Designing a minibinder for a bacterial putative restriction endonuclease domain-containing protein

Target sequence: MLPDKKFISYEEFENIDIGNENLEFINGSVYMQAAPSVAHQTIVTNLSTEFGIYFRGKECRHFVSPFDVIFKNKDHKNKVQPDLTVICDRSGLNENNYIGIPTLVVEVLSPSTTSKDYIEKMNLYMQFGVKEYWIISPKSKTVEIFALSENGTYSEPIIYSKDDIVISEIFKDFSVRLQTLFI

Starting binder: MIEEEKERLEERFRELRKRFWKIYFYMMENYKKLKDKGWFKKFDKLFKLAGELLELNQQDLGDREALEKFKKLLEEFEELIEEFEEILKKR

Modelled complex:
């Protein structure tokens, strides 16, 4: 049995978040990021290389974790550290974080990722308008891509496996051979 | 062998996961209508199964006991998905 979660304000979270850089704050709950495995690092490194090549000379940039992304509206703030973040509207970039809505976010699953965490992050990104969200599973060697529809919601993801070529929905000329992400 | 069976079950889970997401977003778009008909209780069960399968799939399925548990839950997951897909056909 898991203990009951405590819900706190963002202000209370800030008092806990004393520069550790490993904490996330999602819908009132604090999460600590697990140390990444070699498999996790391999995927992030390979994908970062492909995005780096793709964005060369372009307006968008990408960042890899740890990198604080702060989602806020009139009443709520959330802080996440996506494994990879693509930003095309640079107006929210500050010295130490990004306050705004990334264009594309990638999360790589870990053995400790619960189904609640998985769904909660998907809903958060959809709610704030992240246009494209990738979930990468090292164990099953798959990529799932959720993309926002015109009515502001995600729909069923495109699931890539085996020998597929992964293609971004937003960046339609960006592709990567799925198998190369895991080597 | 265990490795071949594991691969087949993981592929089946990928296919069922695609179908699950179709149901998930349909439920979210139509929740008021479906809430009144009591479908949320069945959806909670489907959602819980999806989570259990995901968590098992993130672990090593090389042990016979874990593989049999995964197979059993996957069969239950498929049955419940089929039940929901019949709802999607009724308009």
């Amino acid at each position: 049995m898991l203990p009951d979660k405590k819900f706190i304000s963002y202000e209370e979270f800030e008092n806990i978040d004393i520069g550790n850089e490993n904490l996330e704050f999602i819908n009132g709950s604090v999460y600590m990021q697990a140390a990444p495995s070699v498999a996790h690092q391999t995927i992030v490194t390979n994908l970062s290389t492909e995005f780096g090549i793709y964005f060369r000379g372009k307006e968008c940039r990408h960042f890899v974790s740890p990198f604080d992304v702060i989602f806020k509206n009139k009443d709520h703030k959330n802080k996440v550290q996506p494994d990879l973040t693509v930003i095309c509207d640079r107006s929210g970039l500050n010295e130490n974080n990004y306050i705004g809505i990334p264009t594309l976010v990638v999360e790589v699953l870990s053995p400790s990722t619960t189904s609640k965490d998985y769904i909660e992050k998907m809903n958060l990104y959809m709610q704030f308008g992240v246009k494209e969200y990738w979930i990468i599973s090292p164990k099953s060697k798959t990529v799932e891509i959720f993309a926002l529809s015109e009515n502001g919601t995600y729909s069923e993801p495109i699931i890539y496996s085996k020998d597929d070529i992964v293609i971004s929905e937003i960046f339609k000329d960006f592709s990567v051979r799925l198998q190369t992400l895991f080597i | 062998m265990i490795e071949e069976e594991k691969e087949r079950l993981e592929e089946r889970f990928r296919e069922l996961r695609k179908r699950f997401w179709k149901i998930y977003f349909y439920m979210m778009e139509n929740y008021k209508k479906l809430k009144d008909k009591g479908w949320f209780k069945k959806f909670d069960k489907l959602f819980k199964l999806a989570g259990e399968l995901l968590e098992l799939n993130q672990q090593d399925l090389g042990d016979r006991e874990a593989l049999e548990k995964f197979k059993k839950l996957l069969e239950e997951f498929e049955e419940l998905i089929e039940e929901f897909e019949e709802i999607l056909k009724k308009r």

All structures and binding outcomes here are computed predictions, not laboratory measurements.

Q: Does Q59K reduce the binder's predicted affinity for the target?

A: No, it leaves it about as is. Gln59, in a binder loop, only grazes target Lys139, and lysine merely brushes that residue and Pro111. The starting design remains the current lead.

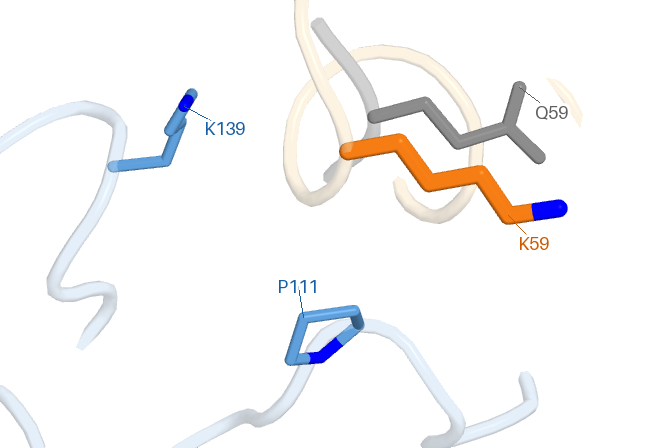
Q59K near target Pro111 and Lys139, with the old side chain gray, the new one orange and target residues blue. Throughout, dashed lines are the polar contacts of just the one model drawn; the description keeps to bonds found in a majority of the models.

Q: What would you expect E10Y to do to binding strength?

A: Probably strengthen it. Glu10, in the binder's first helix, has no steady target contact. Tyrosine just reaches target Lys139, and binder Phe25 gains packing against target Met126. These small changes only partly explain the result. E10Y joins the current lead.

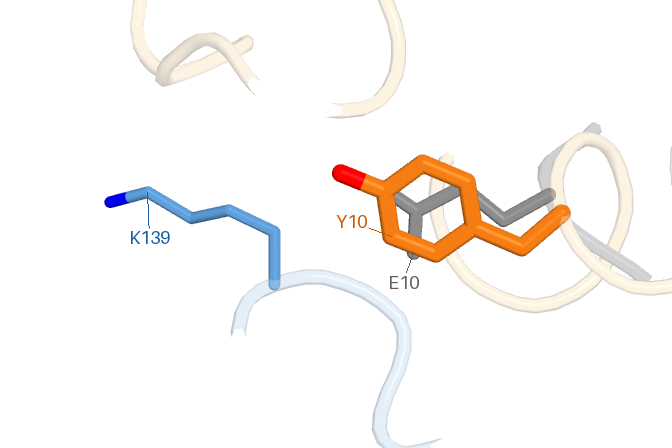
E10Y beside target Lys139.

Q: Should I prioritize F25Y when choosing binders to make?

A: No, predicted binding falls sharply. Phe25, in the first helix, nestles among target Met122, Met126, Phe146, Tyr154, Ser155 and Glu156. With tyrosine, the binder cannot be placed confidently. The added hydroxyl may not fit this largely hydrophobic pocket.

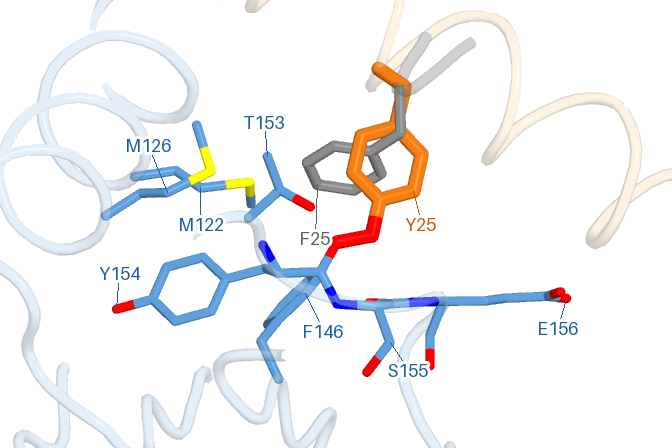
F25Y among target Met122, Met126, Phe146 and Tyr154.

Q: Do R14Q and F25L together reduce predicted affinity?

A: Yes, they reduce it, and the binding pose becomes uncertain. Arg14, in the first helix, rests against target Thr142, Ile159 and Ser161. Glutamine shortens and neutralizes that side chain, while leucine removes the aromatic ring at binder position 25. Either could be responsible, and neither is kept.

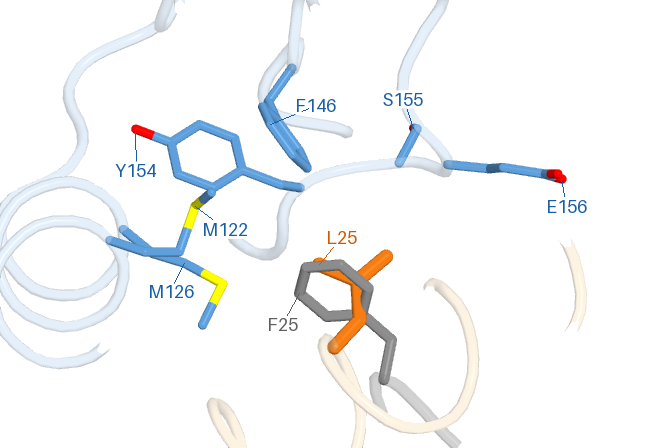
F25L among target Met122, Met126, Phe146 and Tyr154.

Q: What would you expect from K22N with E55Q?

A: Probably much weaker binding. Lys22, in the first helix, lies against target Glu156. Glu55, in the second, packs against target Thr114 and hydrogen-bonds to the Ser115 backbone. Both mutations remove a charge, and the variant has no reliable pose, so their effects cannot be separated. Both are dropped.

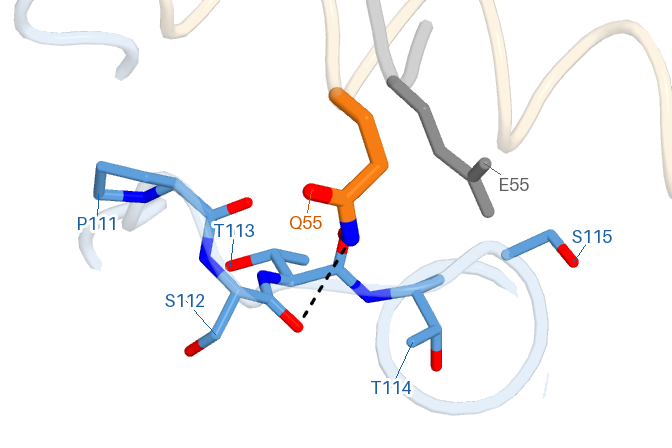
E55Q near target Thr113, Thr114 and Ser115.

Q: Should I prioritize R17I?

A: No, predicted binding falls. Arg17, in the first helix, forms a salt bridge with Glu144 on a target strand. Short, uncharged isoleucine only skims target Glu144 and Ile159, so the lost charge pairing is the likely cause.

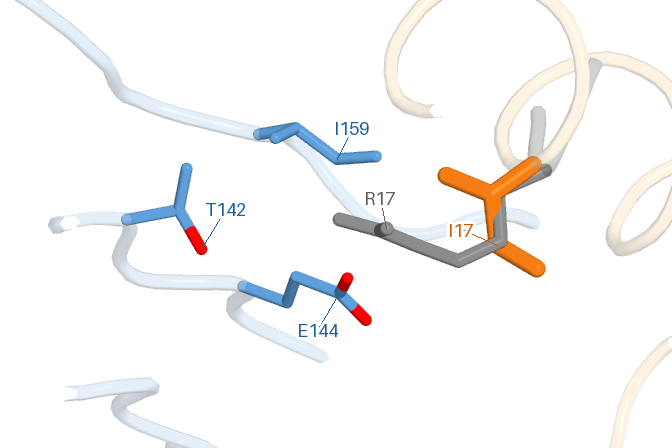
R17I near target Thr142, Glu144 and Ile159.

Q: Does N57E reduce predicted affinity?

A: No, it raises it. Asn57, in the second helix, hardly meets target Ser137, Lys139 and Ser140. The longer glutamate packs against Ser140 and hydrogen-bonds to it, suggesting that an acceptor with more reach suits this polar patch. Binder Phe25 loses its contact with target Met126, but N57E is carried forward.

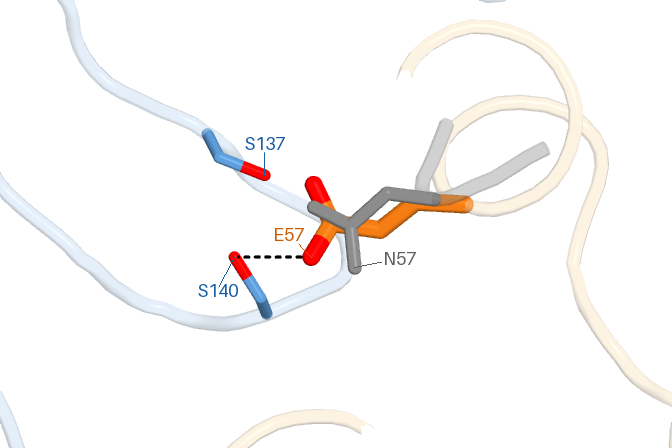
N57E beside target Ser137 and Ser140.

Q: What would you expect R14K to do to binding?

A: Probably strengthen it. Lysine keeps arginine's packing against target Ile159 and Ser161 and its hydrogen bond to Ser161. It gives up target Thr142 but no longer sits close to the positive Lys162, which may ease repulsion. Binder Gln59 also gains a hydrogen bond to the target's Pro111 backbone. R14K enters the current lead.

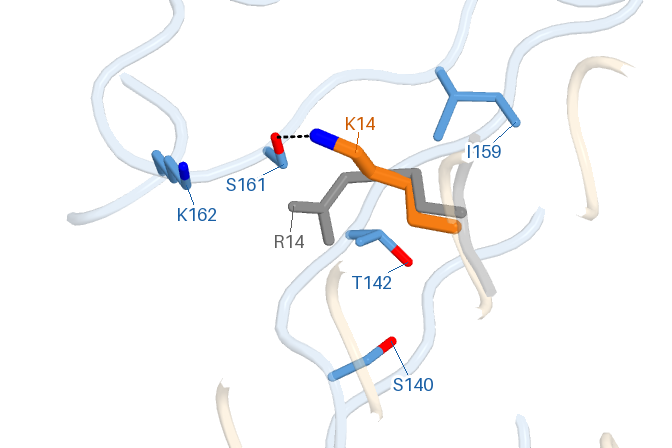
R14K near target Thr142, Ile159, Ser161 and Lys162.

Q: Should I prioritize K14L with W21E?

A: No, predicted binding drops steeply, and no dependable pose emerges. Trp21, in the first helix, contacts target Tyr118, Ile119, Met122, Phe146 and Pro157 and hydrogen-bonds to Glu144. Glutamate would put a charge into mostly hydrophobic surroundings, while leucine cannot make Lys14's hydrogen bond to target Ser161. Either or both may be to blame.

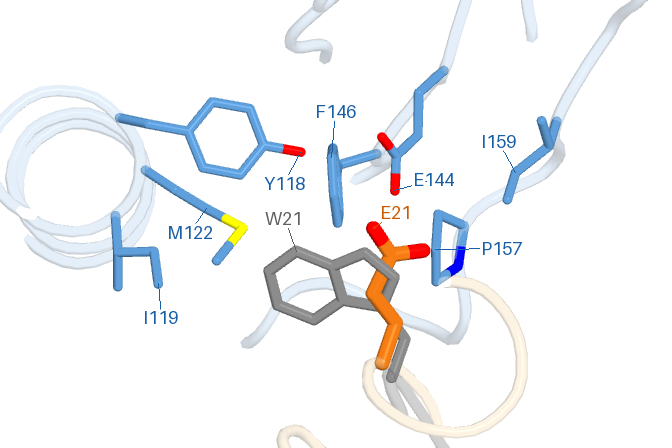
W21E among target Tyr118, Ile119, Met122, Glu144 and Phe146.

Q: Does L54V reduce predicted affinity?

A: No, it raises it. In the second helix, valine packs against target Tyr118 just as leucine does, but other contacts shift. Binder Trp21 hydrogen-bonds to target Tyr118 instead of Glu144, and target Ile119 meets binder Tyr24 instead of Trp21. Binder Arg17 gains a hydrogen bond to target Thr142, while binder Glu55 loses its bond to target Ser115. The smaller side chain may let the helices settle differently. L54V is kept.

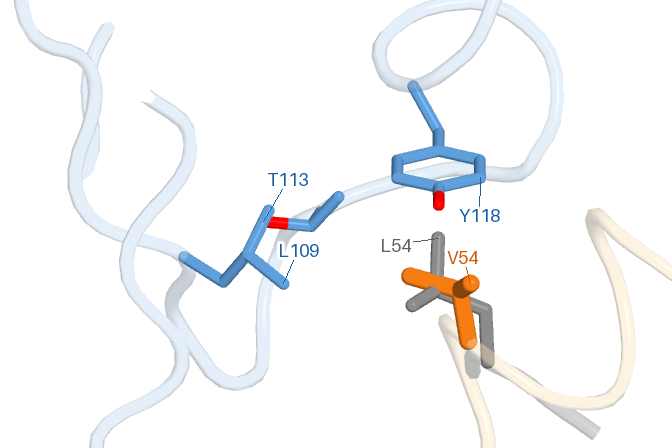
L54V near target Leu109, Thr113 and Tyr118.

Q: What would you expect from W21H?

A: Probably much weaker binding. Histidine retains tryptophan's contacts with target Tyr118, Met122, Phe146 and Pro157 and even adds a hydrogen bond to Glu144. However, binder Arg17, Tyr24 and Phe25 lose contacts with target Thr142, Ile119 and Glu156, respectively. Tryptophan's broad hydrophobic surface seems to matter more than extra polar bonding, so it stays.

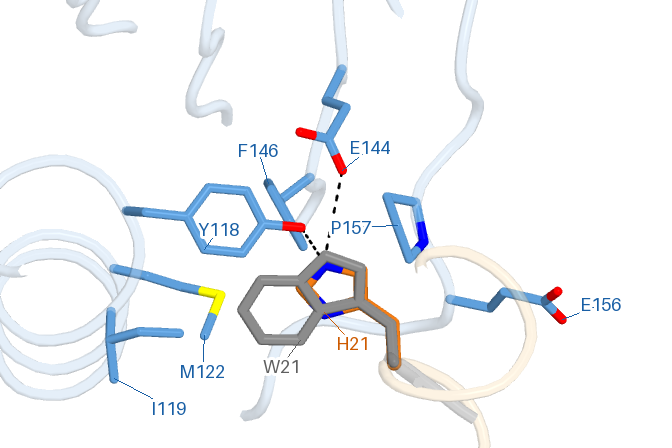
W21H among target Tyr118, Met122, Glu144, Phe146 and Pro157.

Q: Should I prioritize G51V?

A: No, predicted binding falls. Gly51, in the second helix, scarcely touches target Ser115. Valine packs against it, and nearby binder residues gain contacts with target Thr114 and Pro111. Yet binder Tyr10 leaves target Lys139, Arg17 loses its bond to target Thr142, and Trp21's hydrogen bond returns from target Tyr118 to Glu144. The added bulk may nudge the binder out of position.

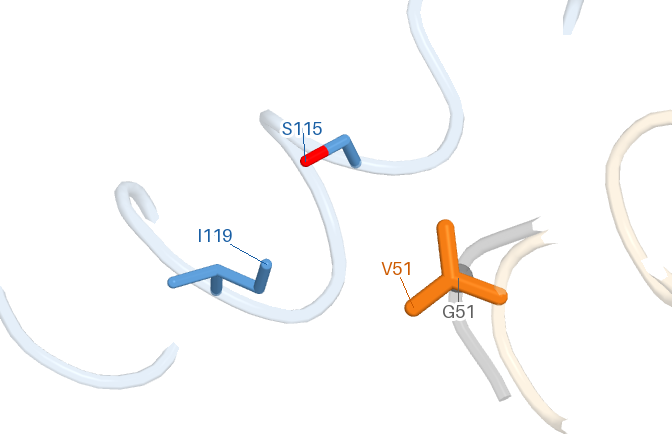
G51V near target Ser115 and Ile119.

Q: Does Y24F reduce predicted affinity?

A: Yes, it reduces it. Tyr24, in the first helix, packs against target Ile119 and Met122 and hydrogen-bonds to Asn123. Phenylalanine keeps only Met122, and binder Trp21 loses its bond to target Tyr118. New contacts between binder Glu55 and target Ser115 do not compensate. The hydroxyl appears useful here, so tyrosine stays.

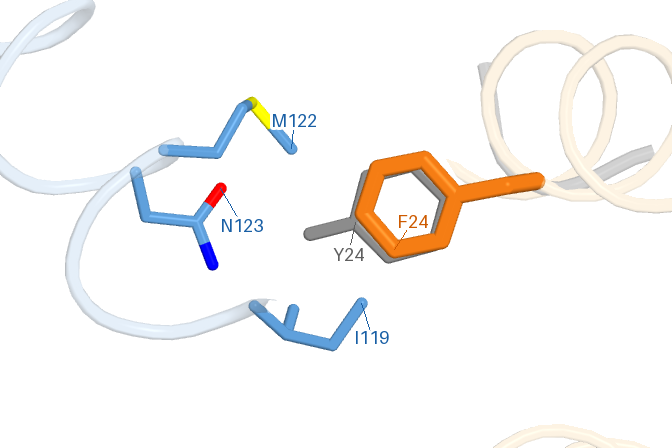
Y24F beside target Ile119, Met122 and Asn123.

Q: What would you expect Y10N to do to binding?

A: Probably weaken it. In the current lead, Tyr10 lies against target Lys139 and Ser140, whereas asparagine reaches only Ser140. Hydrogen bonds from binder Glu57 to target Ser137 and binder Gln59 to target Pro111 also disappear. The larger ring may steady this end of the interface, and it is retained.

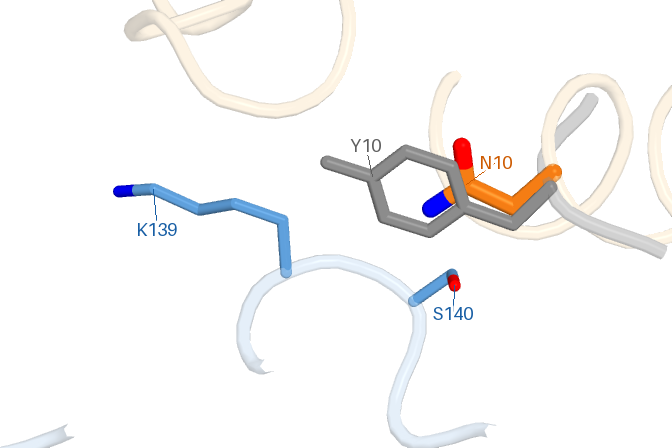
Y10N beside target Lys139 and Ser140.

Q: Should I prioritize F47V with E55A?

A: Yes, predicted binding rises. Both mutations shrink side chains in the second helix. Valine keeps Phe47's contact with target Ile119, and alanine packs against target Thr114, which Glu55 by now only brushes. Binder Trp21 regains target Ile119 and binder Val54 reaches target Leu109, though Arg17 loses its bond to target Thr142. A closer fit is plausible, but neither mutation can be credited alone. Both join the current lead.

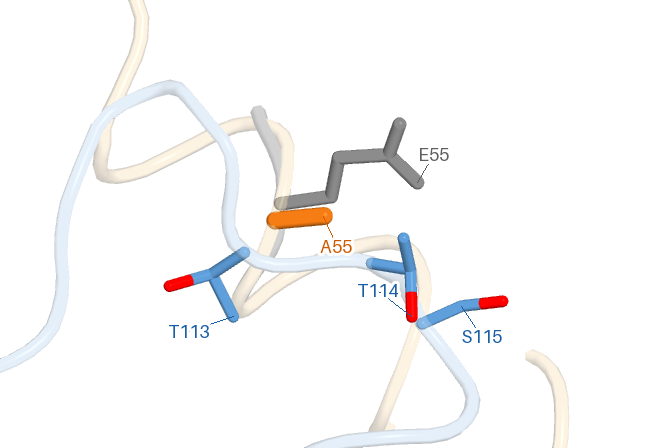
E55A near target Thr113, Thr114 and Ser115.

Q: Does E52A reduce predicted affinity?

A: No, it leaves it essentially unchanged. At this second-helix position, glutamate and alanine alike only graze target Ser115, so there seems little to gain or lose. Glu52 stays.

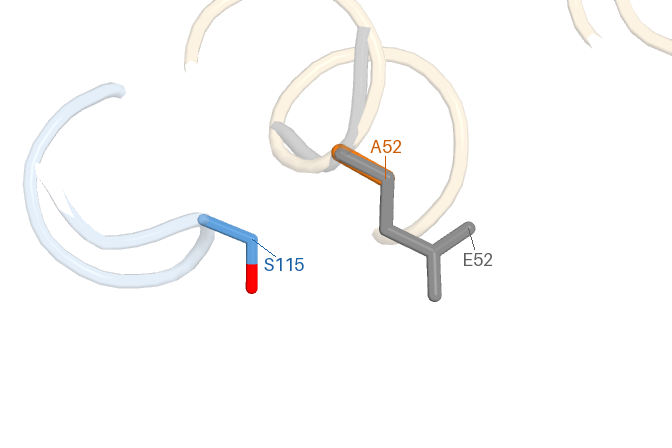
E52A near target Ser115.

Q: Which design comes out best overall?

A: The one carrying E10Y, R14K, F47V, L54V, E55A and N57E. It is predicted to bind far better than the starting design, with a confidently modelled interface.

Final binder: MIEEEKERLYERFKELRKRFWKIYFYMMENYKKLKDKGWFKKFDKLVKLAGELVALEQQDLGDREALEKFKKLLEEFEELIEEFEEILKKR

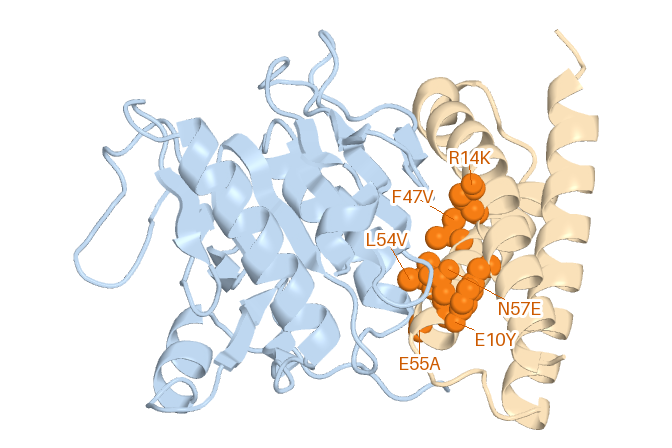
The final complex, with the target pale blue, the binder pale orange and side chains that differ from the start as orange spheres.

Q: What does this target want from a binder?

A: The predictions favor an aromatic core on the first helix. Trp21 and Phe25 cover the hydrophobic surface around target Met122 and Phe146, while Tyr24 offers its hydroxyl to target Asn123. Along the same helix, they favor Arg17 opposite target Glu144, lysine over arginine at binder position 14 near target Lys162, and Tyr10 against target Lys139 and Ser140. Binder Glu11 and Lys22 meet target Lys162 and Glu156, though neither is tested alone.

On the second helix, the predictions favor small side chains facing the target: Gly51, Val54 and, as a pair, Val47 and Ala55. Farther along, binder Glu57 supplies hydrogen bonds to target Ser137 and Ser140, and binder Gln58, never varied, also bonds to Ser137. The single substitutions tried at binder positions 52 and 59 make little difference.

The predictions argue against shrinking the rings at binder positions 10 and 21, adding a hydroxyl at 25, removing the one at 24, giving up the salt bridge at 17 or adding bulk at 51.